# Editing an antibody Fv against tRNA-dihydrouridine synthase A

Target, tRNA-dihydrouridine synthase A from Pasteurellaceae: MHKTMQQKAAEAHNMCKLKGDSMLDNSDRQIAFEALYDSEGQALQAVEFFTEKAKSVETEACVIQHSISQVEDGFLMQMQIEFSCQAEVILFQMAIR

Starting Fv, with its heavy (H:) and light (L:) chains each numbered sequentially: VH: QVQLQESGPGLVKPSETLSLTCTVSGFSIFLNPWHWVRQAPGKGLEWLGVISPTGSTRYNTPFTSRLTISVDTSKNQFSLKLSSVTAADTAVYYCARRQQLTLGHWGQGTLVTVSS VL: EIVLTQSPDFQSVTPKEKVTITCRASQSVSNKLHWYQQKPDQSPKLLIKHASTLESGIPSRFSGSGSGTDFTLTINSLEAEDAATYYCQQSKSLRLTFGQGTKLEIK

Predicted complex (target, then binder):
Amino acid sequence: MHKTMQQKAAEAHNMCKLKGDSMLDNSDRQIAFEALYDSEGQALQAVEFFTEKAKSVETEACVIQHSISQVEDGFLMQMQIEFSCQAEVILFQMAIR
Amino acid sequence: QVQLQESGPGLVKPSETLSLTCTVSGFSIFLNPWHWVRQAPGKGLEWLGVISPTGSTRYNTPFTSRLTISVDTSKNQFSLKLSSVTAADTAVYYCARRQQLTLGHWGQGTLVTVSS
Amino acid sequence: EIVLTQSPDFQSVTPKEKVTITCRASQSVSNKLHWYQQKPDQSPKLLIKHASTLESGIPSRFSGSGSGTDFTLTINSLEAEDAATYYCQQSKSLRLTFGQGTKLEIK
């Protein structure tokens, strides 16, 4: 039986709450991603979008790092977000859909 | 963890359209660019194109008129269509995720043979 | 288009020897040059990223060096499992290109 992303998120979130956000589970609390945009403005809008989505699912303040760099074919946006709990990574991925 | 799996017909007739799908699990397709790369038998790797989270695409120049890459976010899949195929399009086709400017996650590859 | 030219195309090498493979770019790619290993009937595997950074899980006998247009992959003390084809790839442009490949055989 396949678990849905929702079922996985609920299970992980409950485990994190029971452990009080134990830092022992830190390997799965981070997500890193990137995209190419035609303009710096579009890249900045994307950073704002993902930042708002990350904040919408955080139970404690997440750590957000980003960069926007000019490359030959446009502007490369890179983000890394560290949540307090693994469940929040899954909720973030669901929220951006 | 992140897994990619190509699927589609292994045999395509000349002049028809080659159609493949890459199913992504363990990571949201909406977050990163996704690539198609192919390899003709006994030959090197040939980059075909990329689709970004915004839906924009970039194709290798020889394929601009024949290649379409698309995404289905509801299924967490992205697809390749290559029209008007010939025997020269016989290859193993790979899907891959770009992260930190590299292709660190690849599908296992699927052989597509173009033959009458 | 950024053309990557590898040398040699093919090399037969005795186990435990040192192997050097080069990749030359037609224009500067800064440190945006990466190395992949591909064994028969397998997908490519990332070895080295950004010219010299070893990917997690890759044996330390692999190393990379160079910047700009001239890059080198080095394998110290070859092992039988290193028989494969090696590709360089640039990401200076999102229109990626690969070198033509270097096939290594182990005697």

Every structure and binding effect here is computed, not measured.

## Methionine in place of H:Phe27

In CDR-H1, H:Phe27 rests against target Ile31. With methionine there, predicted affinity for the target worsens. The variant cannot be placed reliably, but a flexible chain may be a poor substitute for a flat ring. The starting design remains the baseline.

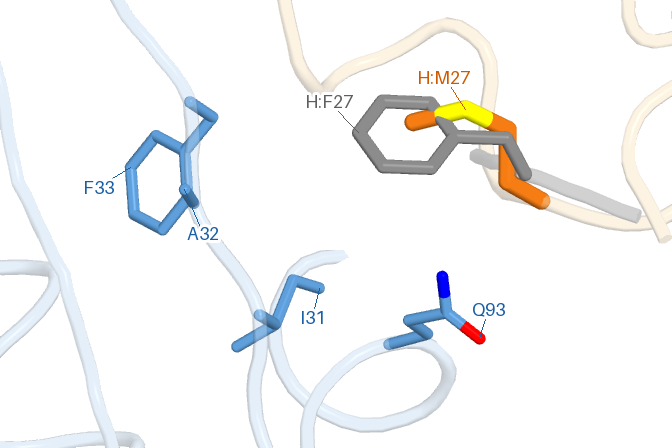
Methionine in place of H:Phe27 near target Ile31 and Phe33, with the old side chain gray, the new one orange and target residues blue. The close-ups each come from a single predicted structure, whose polar contacts are dashed; the text counts only contacts that most of the models share.

## Arginine in place of H:Ser56

H:Ser56, in CDR-H2, has no lasting contact with the target. In terms of predicted binding, arginine is neither a gain nor a loss, and it is not kept. It forms a salt bridge with target Asp38 and a hydrogen bond to the backbone of target Asp73. The cost of ordering and desolvating a long, charged side chain may offset these bonds.

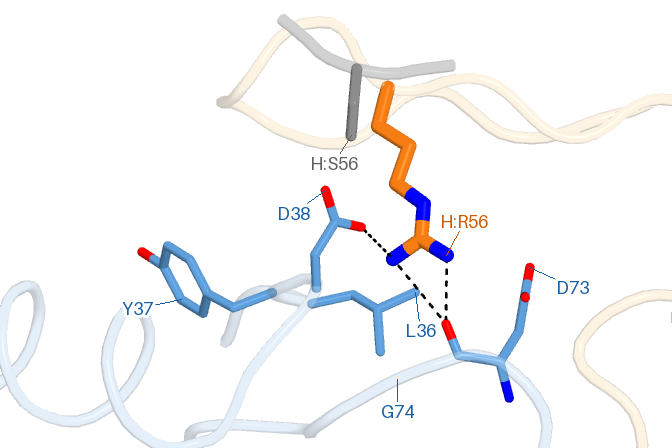
Arginine in place of H:Ser56, near target Asp38 and Asp73.

## Alanine in place of H:Phe27

This edit cuts the side chain lying against target Ile31 down to a methyl group. Computed affinity declines from the baseline, and no dependable pose emerges. Since methionine also falls short, the size or shape of the ring probably matters. Phenylalanine stays.

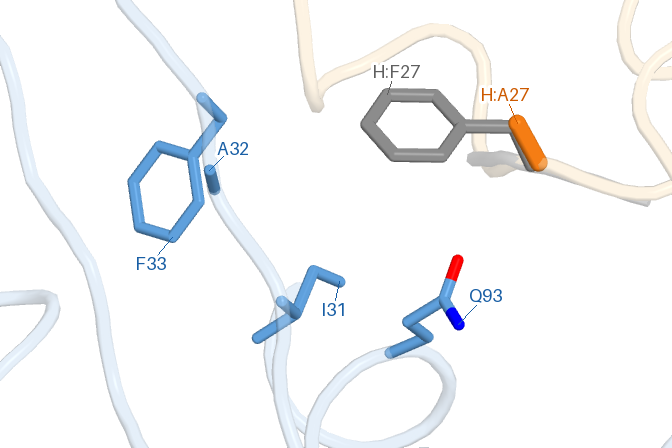
Alanine in place of H:Phe27, overlaid on the baseline pose near target Ile31 and Phe33.

## Leucine in place of H:Asn32

H:Asn32, in CDR-H1, touches target Phe33 and hydrogen-bonds to the backbone of target Glu34. Relative to the baseline, modelled binding deteriorates with leucine, so the edit is dropped. The new contacts are uncertain, but leucine, though similar in size, has no amide to make that bond, which may explain the loss.

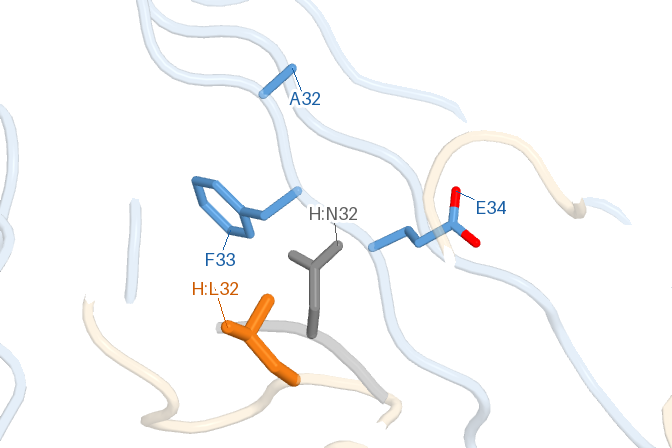
Leucine in place of H:Asn32, overlaid on the baseline pose near target Phe33 and Glu34.

## Aspartate in place of H:Asn32 and histidine in place of H:Arg58

This variant changes both the asparagine bonded to target Glu34 and H:Arg58 of CDR-H2, which leans on target Asp73 and bonds to its backbone. Predicted affinity worsens, and neither edit is kept. There is no reliable pose, and the two effects cannot be separated. Still, aspartate, like leucine, lacks a side-chain hydrogen-bond donor.

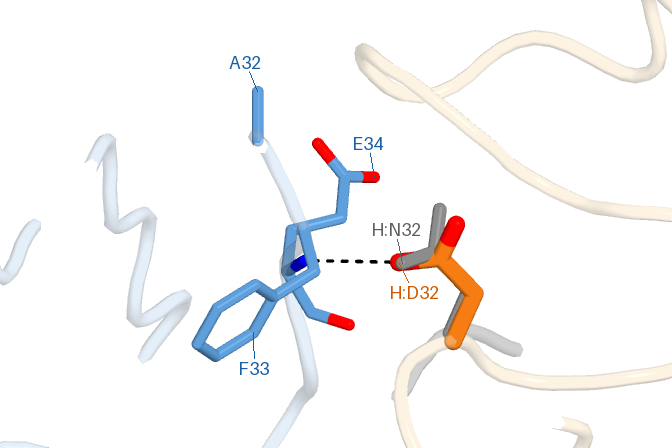
Aspartate in place of H:Asn32, near target Phe33 and Glu34.

## Glutamine in place of H:Arg98

H:Arg98, in CDR-H3, forms a salt bridge with target Glu34. In terms of predicted binding, glutamine is a large improvement, and this variant becomes the baseline.

Glutamine hydrogen-bonds to the same glutamate, while H:Gln99 loses its bond to the backbone of target Ala32. These contacts alone do not explain the gain. Possibly a smaller, neutral partner is easier to accommodate and cheaper to bury.

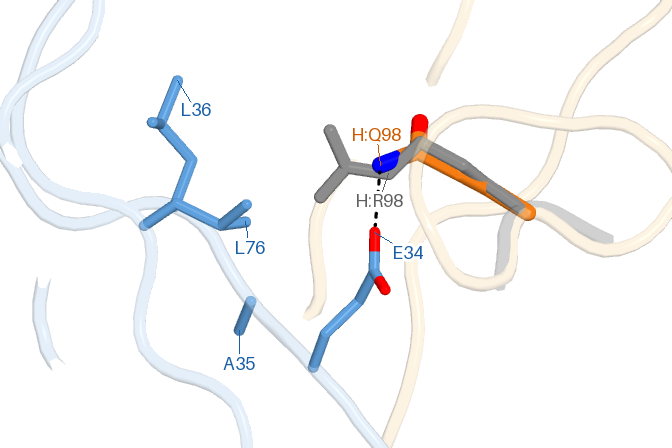
Glutamine in place of H:Arg98, near target Glu34 and Leu36.

## Threonine in place of L:Ser93 and proline in place of L:Arg95

In CDR-L3, L:Ser93 grazes target Glu72, and L:Arg95 makes no consistent contact. Computed affinity shows a steep decline from the baseline, and both edits are discarded. The pose is unresolved. Proline restricts the backbone and threonine branches close to it, so either could distort the loop.

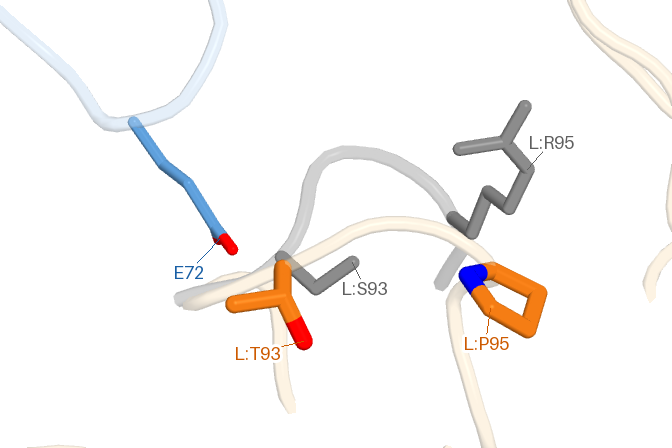
Threonine in place of L:Ser93 and proline in place of L:Arg95, overlaid on the baseline pose near target Glu72.

## Glycine in place of H:Leu31

H:Leu31, in CDR-H1, nestles among target Ile31, Phe33, Phe50 and Ile96. Relative to the baseline, predicted binding deteriorates sharply with glycine, so leucine stays. No trustworthy pose results, but removing the side chain presumably leaves this hydrophobic patch unfilled and loosens the loop.

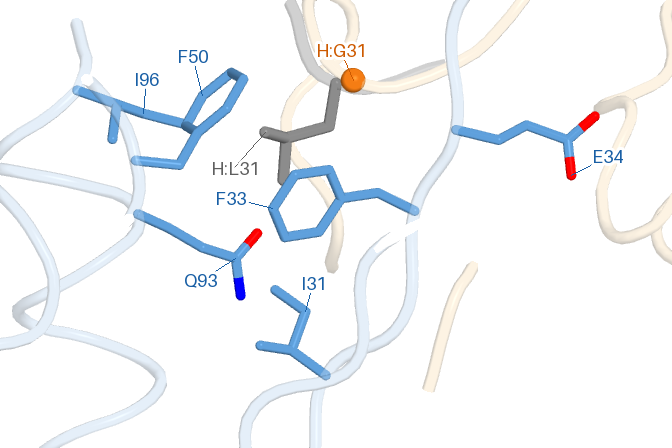
Glycine in place of H:Leu31, overlaid on the baseline pose near target Ile31, Phe33, Phe50 and Ile96.

## Tyrosine in place of H:Leu31

Here an aromatic ring replaces the leucine in that same hydrophobic patch. Expected affinity for the target worsens greatly, and the edit is dropped. The tyrosine's contacts are uncertain, though it may be too bulky or too polar. Together with glycine, it suggests a site that needs a closely fitting nonpolar group.

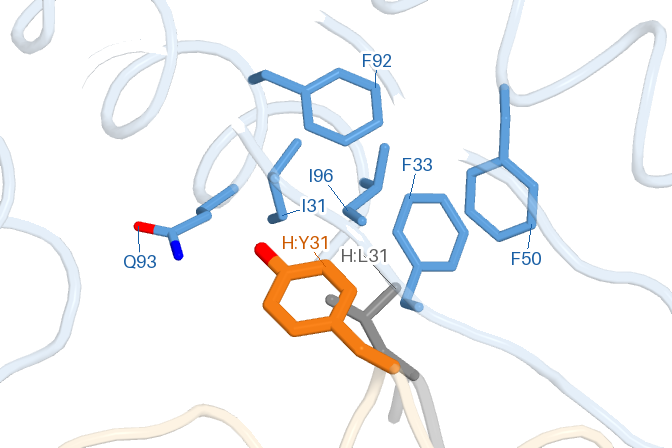
Tyrosine in place of H:Leu31, near target Phe33, Phe50, Phe92 and Ile96.

## Isoleucine in place of H:Phe30 and arginine in place of H:Ser56

In the baseline, H:Phe30 of CDR-H1 lies against target Phe50 and Ile96, while H:Ser56 has no regular partner. In terms of modelled binding, the pair is an improvement, and both edits enter the baseline.

Isoleucine keeps only the contact with target Ile96, and arginine forms a salt bridge with target Asp38. Arginine alone makes no clear difference in the starting design, but the baseline has since changed, so the gain could come from either edit or from both.

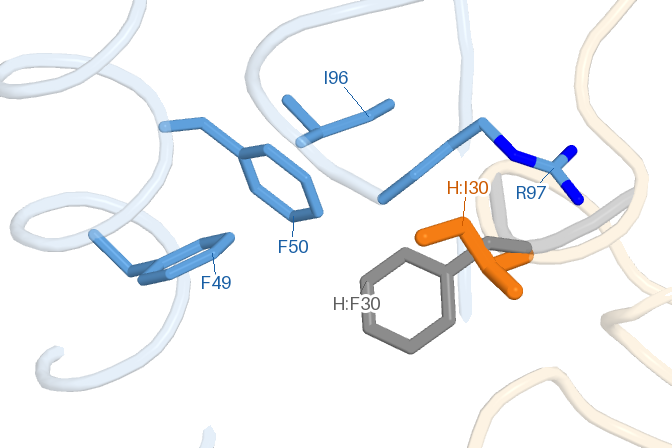
Isoleucine in place of H:Phe30, near target Phe50 and Ile96.

## Leucine in place of H:Arg58

H:Arg58 now forms a salt bridge with target Asp73. With leucine, computed affinity shows no real departure from the baseline, which keeps arginine. Leucine finds no stable partner, suggesting that the salt bridge contributes little overall.

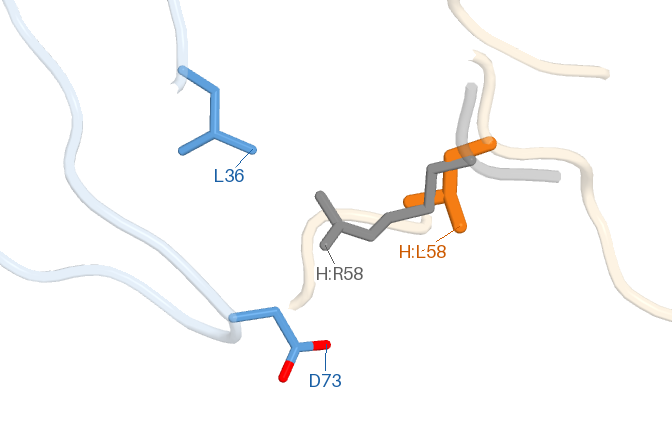
Leucine in place of H:Arg58, near target Leu36 and Asp73.

## Serine in place of H:Gly26

H:Gly26, in CDR-H1, makes no persistent contact with the target. Predicted binding is essentially unchanged with serine, and glycine stays. Serine only brushes target Gln93, probably too lightly to matter.

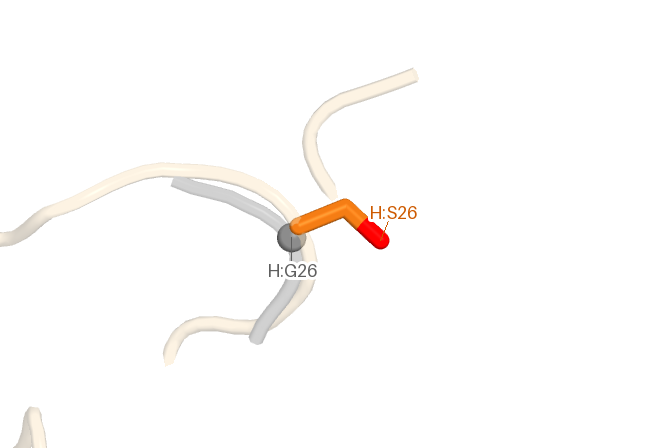
Serine in place of H:Gly26, with no target residue close enough to draw.

## Aspartate in place of H:Pro33

H:Pro33, in CDR-H1, sits against target Glu34. With aspartate, predicted affinity for the target improves, and the edit joins the baseline.

The new residue makes a backbone-to-backbone hydrogen bond with target Glu34, touches target Ala35 and bonds to the backbone of target Leu36. Nearby, H:Phe27 gains contact with target Phe33, H:Ser28 with target Ile96, and H:Leu31 with target Phe92. Proline has no backbone NH, so replacing it may let the loop pair more closely with the target strand.

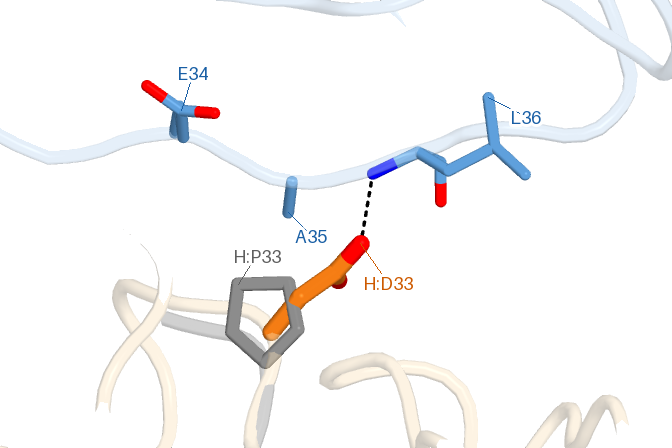
Aspartate in place of H:Pro33, near target Glu34, Ala35 and Leu36.

## Leucine in place of H:Arg97

H:Arg97, in CDR-H3, hydrogen-bonds to the backbone of target Ala32. In terms of expected binding, leucine is neither a gain nor a loss, and it is not adopted. It makes no sustained contact with the target, so the arginine's bond appears dispensable.

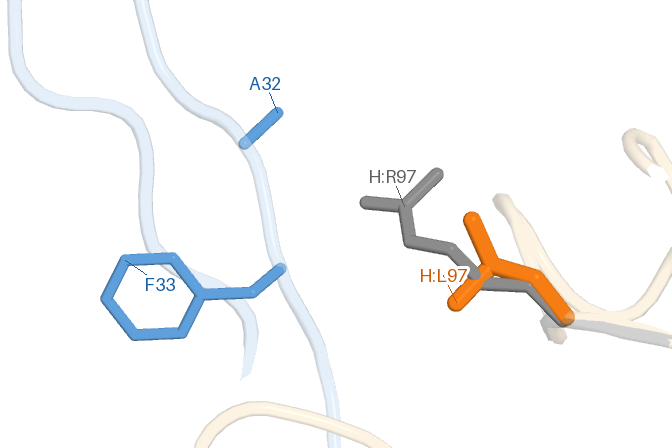
Leucine in place of H:Arg97, near target Ala32 and Phe33.

## Glycine in place of H:Leu31 and serine in place of H:Arg56

H:Leu31 now contacts target Phe33, Phe50, Phe92 and Ile96, while H:Arg56 lies against target Asp38 in a salt bridge. Computed affinity falls far below the baseline, and neither edit is kept. The variant has no well-defined pose. Losing leucine is the likely main cause, since that edit alone is very damaging in an earlier baseline.

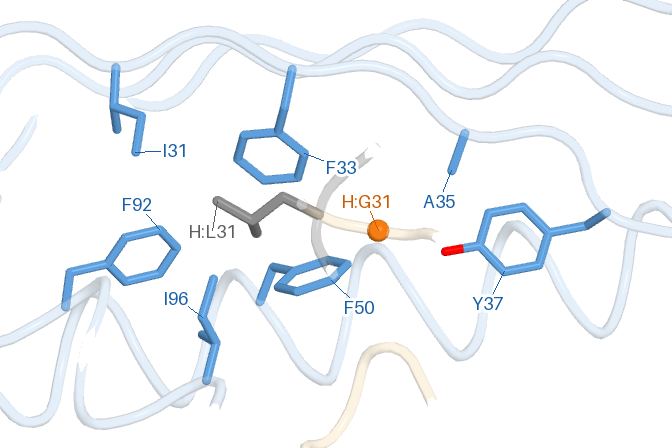
Glycine in place of H:Leu31, near target Phe33, Phe50, Phe92 and Ile96.

## The final design

The best design carries isoleucine in place of H:Phe30, aspartate in place of H:Pro33, arginine in place of H:Ser56 and glutamine in place of H:Arg98. It is predicted to bind far better than the starting Fv, and its interface is modelled with confidence.

Final Fv: VH: QVQLQESGPGLVKPSETLSLTCTVSGFSIILNDWHWVRQAPGKGLEWLGVISPTGRTRYNTPFTSRLTISVDTSKNQFSLKLSSVTAADTAVYYCARQQQLTLGHWGQGTLVTVSS VL: EIVLTQSPDFQSVTPKEKVTITCRASQSVSNKLHWYQQKPDQSPKLLIKHASTLESGIPSRFSGSGSGTDFTLTINSLEAEDAATYYCQQSKSLRLTFGQGTKLEIK

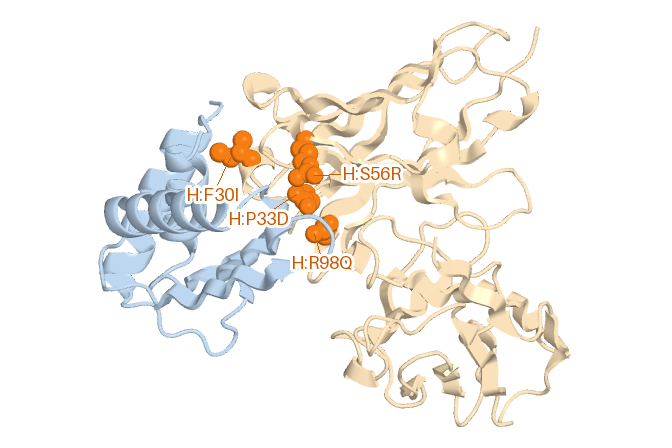
The final complex, with the target pale blue, the binder pale orange and the side chains that differ from the start as orange spheres.

## What this target wants from a binder

The predictions favor a hydrophobic anchor in CDR-H1. Leucine at H:31 fits among target Phe33, Phe50, Phe92 and Ile96, flanked by phenylalanine at H:27 and isoleucine at H:30.

Along the target strand around Glu34, they favor hydrogen-bonding partners: asparagine at H:32, aspartate rather than proline at H:33, and glutamine rather than arginine at H:98. Salt bridges are a less dependable guide. Arginine at H:56 reaches target Asp38 but figures in a gain only as part of a pair of edits, and the arginines at H:58 and H:97 can each give way to leucine with little predicted effect.

The predictions argue against glycine or tyrosine at H:31, losing the ring at H:27, removing the amide at H:32, and combining threonine at L:93 with proline at L:95.